Supplementary Note: Sequential Mutation of a Nanobody Against an AsnC Family Transcriptional Regulator

Target, AsnC family transcriptional regulator: MTALDRIDLHLLAVLQTEGRITNAELAERVNLSPSACLRRLQRLEADQVVTGYAAQVDPLAVGLGLQAFVRVQLVKHEAEVIERFVERVNGWDEVVACHALTGDMDYLLHVYVADLADFSRFLLDRLLNAAGVADVNSSFVLRTVKRSPSLPLPRAENPPSPSHNVAGNRR

Starting nanobody (the first incumbent), numbered sequentially along its chain: DVQLQESGGGLVQAGGSLRLSCAASGSILDMIMVGWWRQAPGKEREFVARILLRDDIELADSVKGRFTISIDSAENTLALQMNRLKPEDTAVYYCFAFDGRFYWGQGTQVTVSS

All structures and binding outcomes here are computed, not measured.

Round 1. Two mutations are made together, M33→L in CDR1 and L53→V in CDR2. Predicted binding is reduced, and the incumbent stays. In the incumbent, M33 lies against S120 and L124 of the target, and L53 against L116, all on helices. Neither replacement is placed reliably in the model. All four side chains are hydrophobic, so lost polarity is not the issue. Valine's smaller size may cost some contact, but the pair cannot be separated.

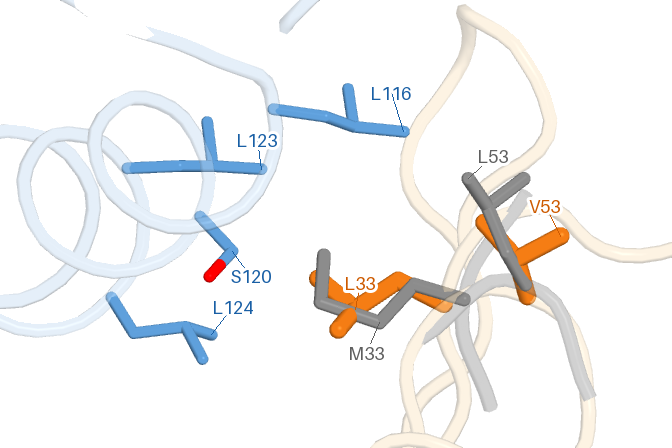
M33→L and L53→V, with target residues L116, S120, L123 and L124 (old side chains gray, new ones orange, target residues blue). Only one of the repeated predictions is pictured each time, with dashes for its possible hydrogen bonds; only those that persist from model to model count as bonds in the text.

Round 2. E58→Y in CDR2 is combined with F102→I in CDR3. The double mutant is superior by the score and becomes the incumbent. E58 forms a salt bridge with target R121, whereas Y58 has no lasting contact with the target. F102 touches L123, L124, L128 and V136; I102 keeps only L128 and V136 but gains a backbone-to-backbone hydrogen bond with V136. That new bond may help offset the lost contacts, though the model does not show which mutation matters more.

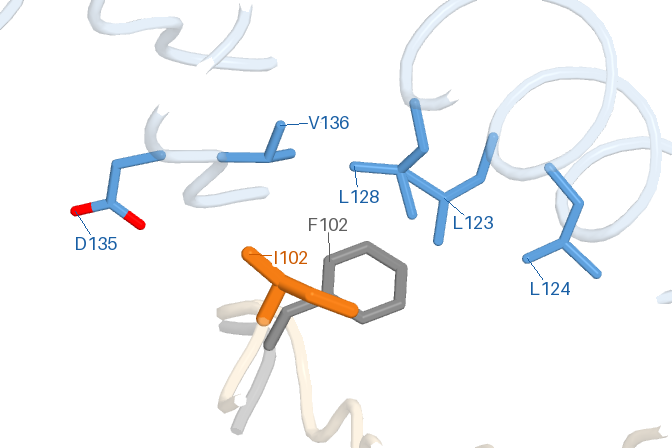
F102→I, with target residues L123, L124, L128, D135 and V136.

Round 3. The mutations are I32→V in CDR1 and L53→I in CDR2. Predicted affinity falls, so both are dropped. I32 touches L116 and also F140, a strand residue of the target; V32 retains only L116. At position 53, isoleucine meets L116 just as leucine does. The likelier cause is therefore the smaller valine, which offers less hydrophobic surface, but the two changes are not tested apart.

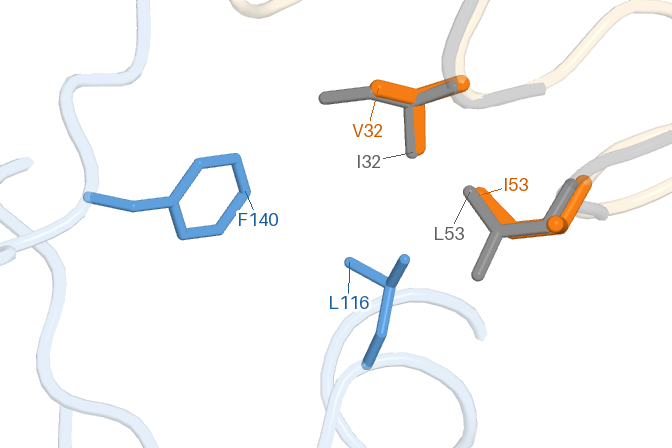
I32→V and L53→I, with target residues L116 and F140.

Round 4. F96→R and F98→R both place arginine in CDR3. The pair is predicted to diminish binding severely, and the incumbent is kept. F96 rests on L124, while F98 meets F119, L123, S138 and F140. Neither arginine has a dependable position in the model. A plausible reason is that positive charge is poorly suited to this largely hydrophobic part of the target.

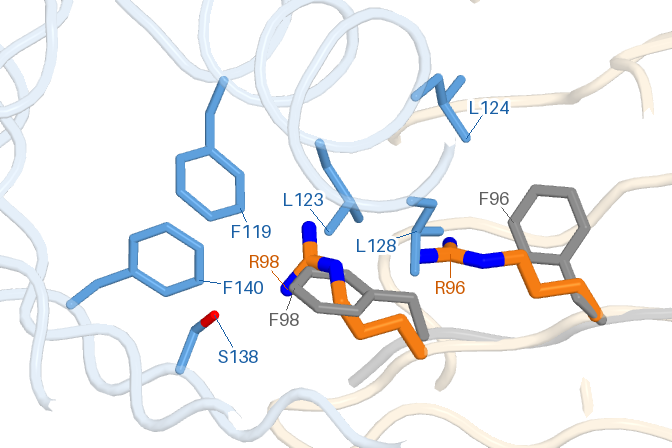
F98→R and F96→R, laid onto the earlier design's pose, with target residues F119, L123, L124, L128, S138 and F140.

Round 5. A single CDR2 mutation, R50→T, underperforms the incumbent in silico and is not carried forward. The arginine side chain hydrogen-bonds to S120 of the target. Threonine, shorter and uncharged, loses that bond and touches L124 instead, while M33 picks up L123. Losing the polar contact may contribute to the decline, but the contacts alone do not prove it.

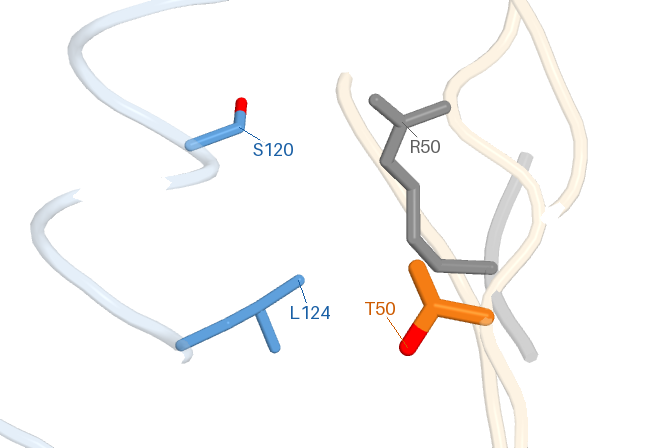
R50→T, with target residues S120 and L124.

Round 6. D99→N and G100→F, neighbors in CDR3, are introduced together. Predicted binding is improved, and this design is the new incumbent. Neither D99 nor N99 has a steady contact with the target. At position 100 the backbone pairing with S138 survives, and the new phenylalanine adds contact with F140. Elsewhere, I32 loses F140 and R50 loses its hydrogen bond to S120. The gain probably reflects added hydrophobic, aromatic surface at position 100, although a contribution from D99→N cannot be excluded.

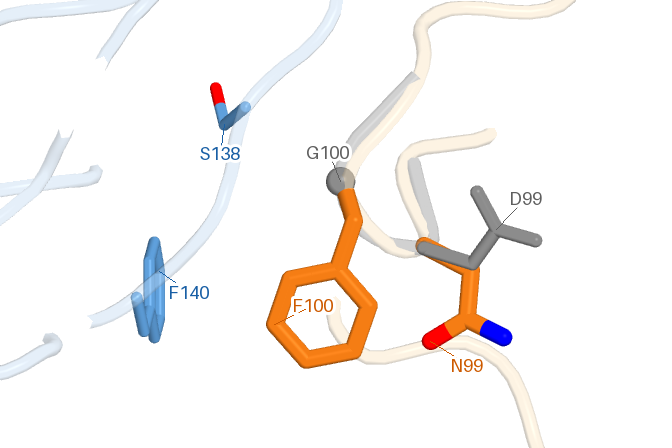
G100→F and D99→N, with target residues S138 and F140.

Round 7. R101→Y, a lone CDR3 mutation, is far inferior by the score, and the incumbent stands. R101 forms a salt bridge with D135 and also touches N137, both on target strands. Y101 keeps N137 but, being uncharged, cannot pair with D135. That lost charge pairing is the most likely explanation. New contacts from R50 to S120 and from F100 to S138 do not make up for it.

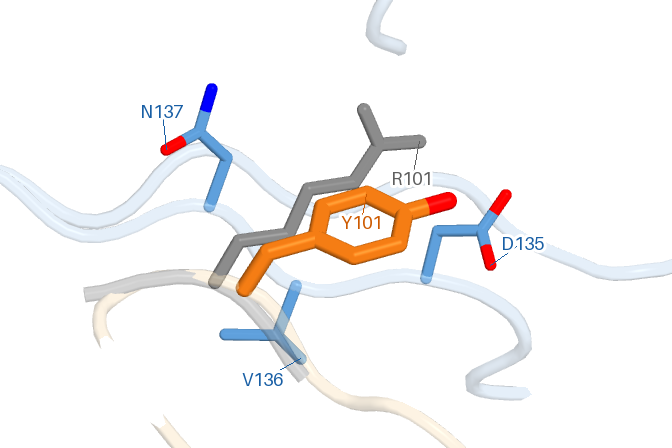
R101→Y, with target residues D135, V136 and N137.

Round 8. Threonine replaces two hydrophobic residues, through M33→T in CDR1 and F96→T in CDR3. Predicted affinity falls steeply, and neither mutation is kept. M33 sits against S120 and L124, and F96 against L124. The model places neither threonine with any certainty. Smaller, more polar side chains probably serve the leucine surface less well, but the damage cannot be divided between the two sites.

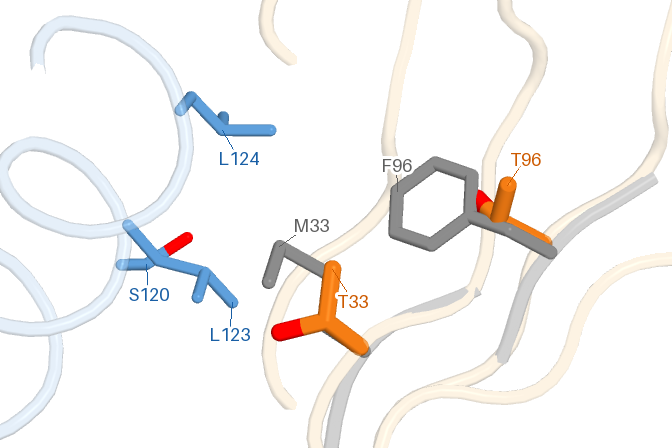
M33→T and F96→T, with target residues S120, L123 and L124.

Round 9. F100→Y is paired with R101→G, both in CDR3. The result is weaker predicted binding, and the incumbent is retained. Y100 preserves the backbone pairing with S138 and the contact with F140, and its side chain also reaches S138. G101, with no side chain to speak of, has only a faint contact with V136 and N137, and the salt bridge to D135 is gone. M33 also loses S120. The missing charge is the likelier cause, in line with R101→Y, though tyrosine's share is unresolved.

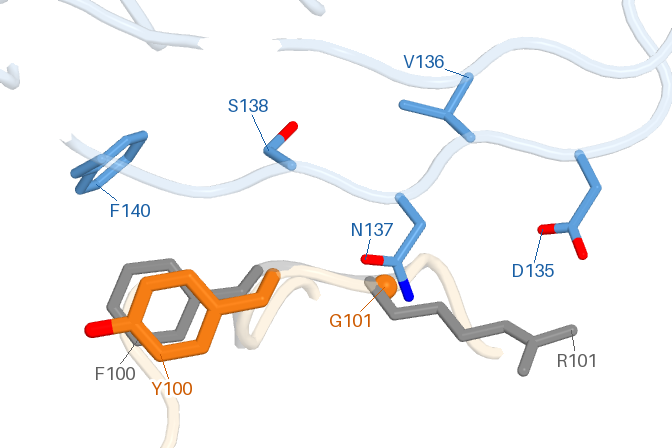
F100→Y and R101→G, with target residues D135, V136, N137, S138 and F140.

Round 10. F96→S joins F100→Y, again in CDR3. The combination is heavily disfavored in silico, leaving the incumbent unchanged. F96 covers L124, but S96 makes no lasting contact. Y100 keeps both the backbone pairing with S138 and the contact with F140. R45, in the framework, loses a hydrogen bond to the backbone of target V133. Suspicion falls mainly on position 96, where a small polar serine replaces a large hydrophobic ring, but this pair does not isolate it.

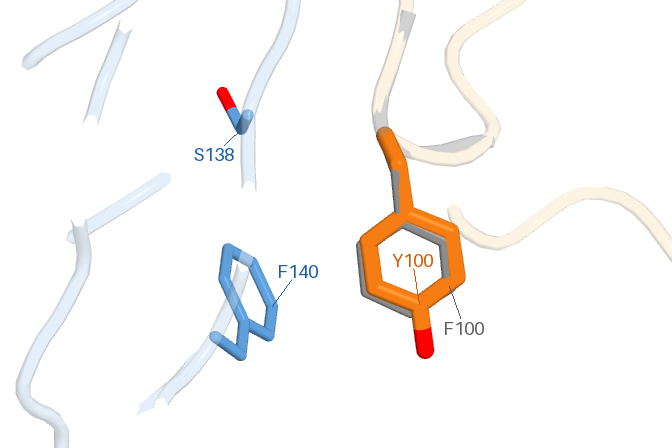
F100→Y, with target residues S138 and F140.

Round 11. M33→I is tested alone in CDR1. It outperforms the incumbent in silico and replaces it. The contacts offer no clear reason: M33 touches S120 and L124, whereas I33 touches only S120. Elsewhere, I102 gains contact with D135. The hydrophobic character of the position is preserved, but that alone does not account for the gain.

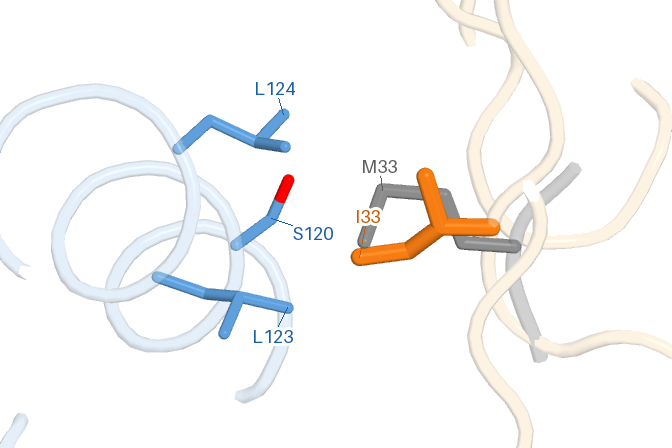
M33→I, with target residues S120, L123 and L124.

Round 12. F100→G restores the starting residue at this CDR3 position. Predicted binding is reduced, and F100 stays. The backbone pairing with S138 persists without the ring, but the side-chain contacts with S138 and F140 vanish. R50 regains its hydrogen bond to S120, while I102 gains L123 and loses D135. Because this mutation stands alone, it supports the inference that the phenylalanine side chain itself adds value.

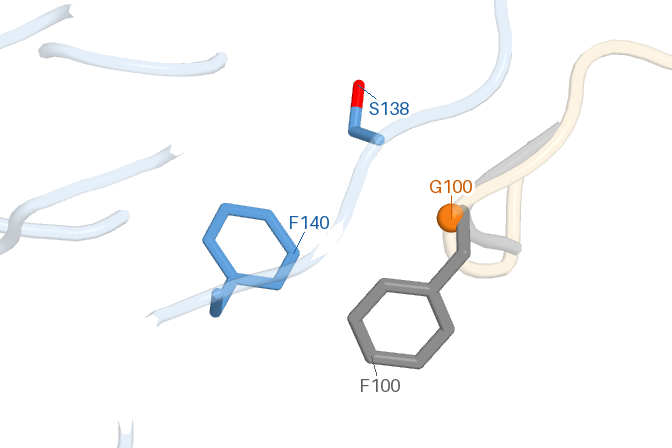
F100→G, with target residues S138 and F140.

Round 13. Y58→A in CDR2 accompanies F98→Y in CDR3. Predicted binding is essentially unchanged, and the incumbent is kept. Position 58 has no steady target contact with either residue. Y98 still lies on F119 and L123, and now hydrogen-bonds to S138 instead of resting against it. The aromatic ring is conserved and the added hydroxyl has a polar partner, which may be why the change is tolerated.

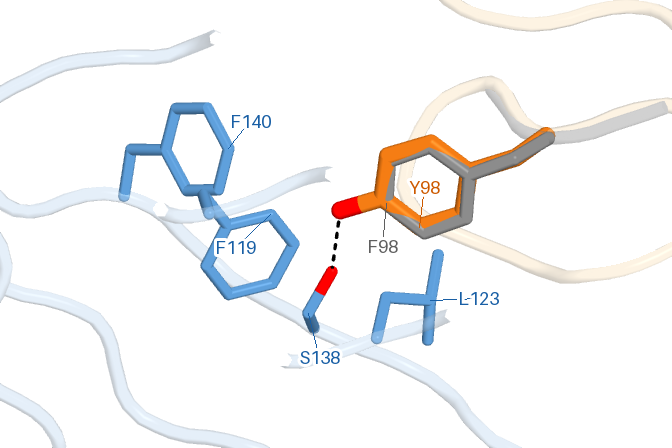
F98→Y, with target residues F119, L123, S138 and F140.

Round 14. F96→Y and F100→Y give CDR3 two tyrosines. The pair is far inferior by the score and is discarded. F96 covers L124 and L128, while F100 pairs with S138 through the backbone and touches S138 and F140. In the variant, neither tyrosine is positioned reliably. An extra hydroxyl may sit poorly beside the leucines at position 96, but the separate effects are unknown.

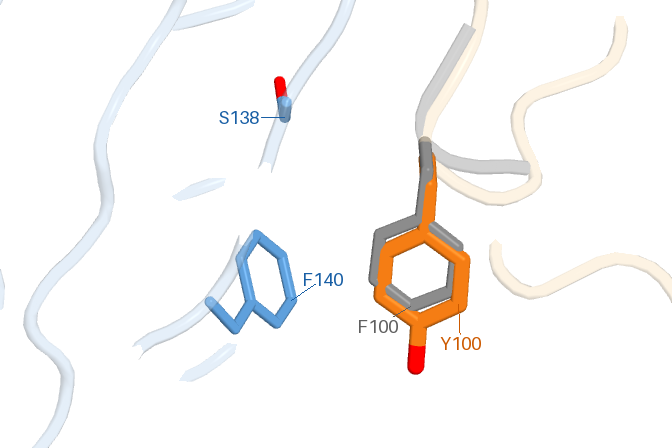
F100→Y, with target residues S138 and F140.

Round 15. R54→S in CDR2 is made with F98→Y in CDR3. Predicted affinity drops sharply, and the incumbent remains. Position 54 has no steady target contact before or after, and Y98 again keeps F119 and L123 and hydrogen-bonds to S138. R50 gains S120, but L52 loses S120, L53 loses L116 and I102 loses D135. Since F98→Y is tolerated in round 13, R54→S is the likelier culprit, yet the contacts do not explain why.

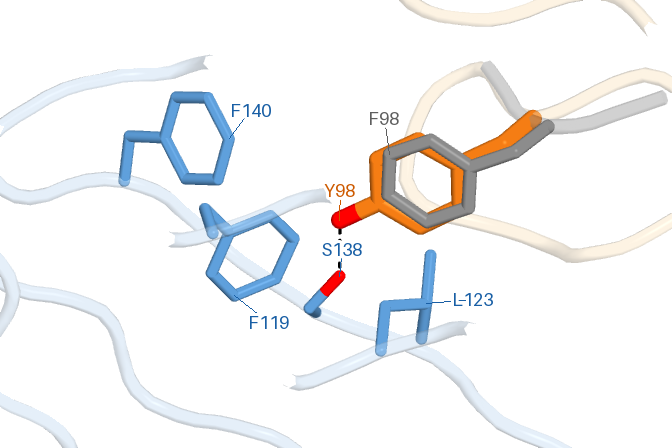
F98→Y, with target residues F119, L123, S138 and F140.

Round 16. F100→H and I102→F are both in CDR3, the second restoring a starting residue. Together they are predicted to diminish binding greatly, so neither is adopted. H100 keeps the backbone pairing with S138 and the contact with F140, but its side chain no longer touches S138. F102 recovers L123 and L124, yet gives up D135 and the backbone bond with V136. More hydrophobic contact at position 102 evidently does not rescue the design; the lost backbone bond may matter.

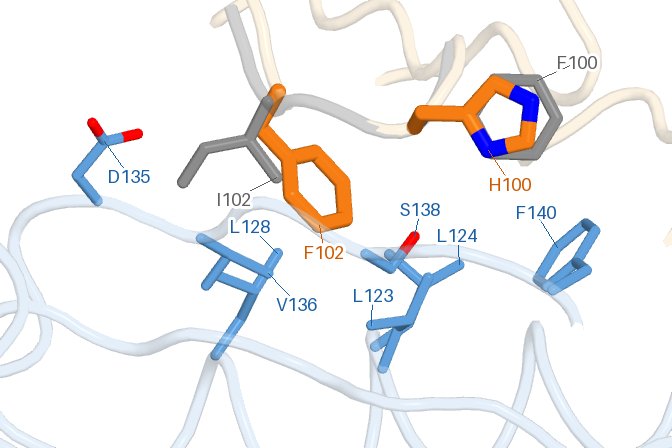
I102→F and F100→H, with target residues L123, L124, L128, D135, V136, S138 and F140.

Round 17. F96→L and F100→L swap two CDR3 aromatics for leucine. The double mutant is much weaker by prediction, and the incumbent holds. F96 covers L124 and L128, and F100 meets S138 and F140; neither leucine has a trustworthy placement. Leucine is hydrophobic too, so the loss suggests that ring size or aromaticity matters at one or both positions.

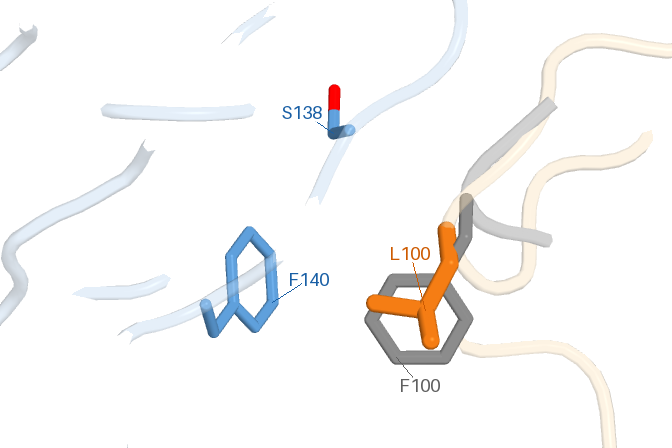
F100→L, with target residues S138 and F140.

The best design overall is the one from round 11, carrying M33→I, E58→Y, D99→N, G100→F and F102→I. It is predicted to bind far better than the starting nanobody, with moderate confidence in its modelled interface.

Final nanobody: DVQLQESGGGLVQAGGSLRLSCAASGSILDMIIVGWWRQAPGKEREFVARILLRDDIYLADSVKGRFTISIDSAENTLALQMNRLKPEDTAVYYCFAFNFRIYWGQGTQVTVSS

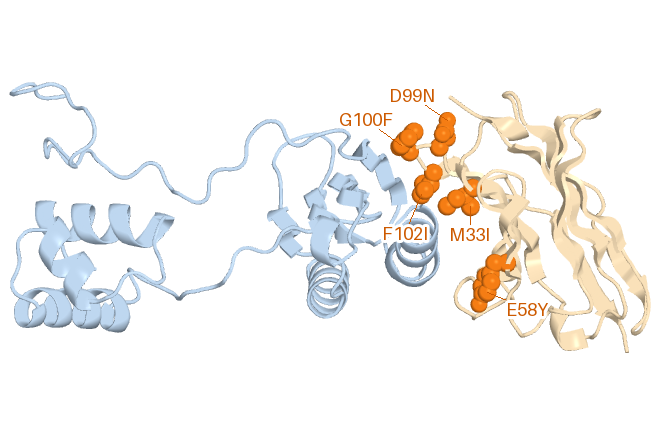
The whole final complex, with the target in pale blue, the binder in pale orange and the side chains that differ from the start as orange spheres.

What this target wants, according to the predictions, is a hydrophobic binder surface against its helix leucines, joined to a CDR3 that pairs with its strands. Position 96 favors phenylalanine against L124 and L128: every variant containing a replacement there falls far behind, though always alongside a second mutation. Position 98 favors an aromatic residue; tyrosine appears tolerable, while arginine fails in a pair. Position 100 gains from phenylalanine near F140, and the glycine reversal supports this directly. Position 101 favors arginine, whose positive charge can pair with D135. At position 102, isoleucine belongs to the better designs, but its own effect is never isolated. In CDR1, isoleucine is preferred at 33, and isoleucine at 32 seems better than valine. In CDR2, the predictions favor keeping R50, L53 and, less certainly, R54, while position 58 seems permissive. The main things to avoid are charge or small polar groups against the leucines, and loss of the positive charge facing D135.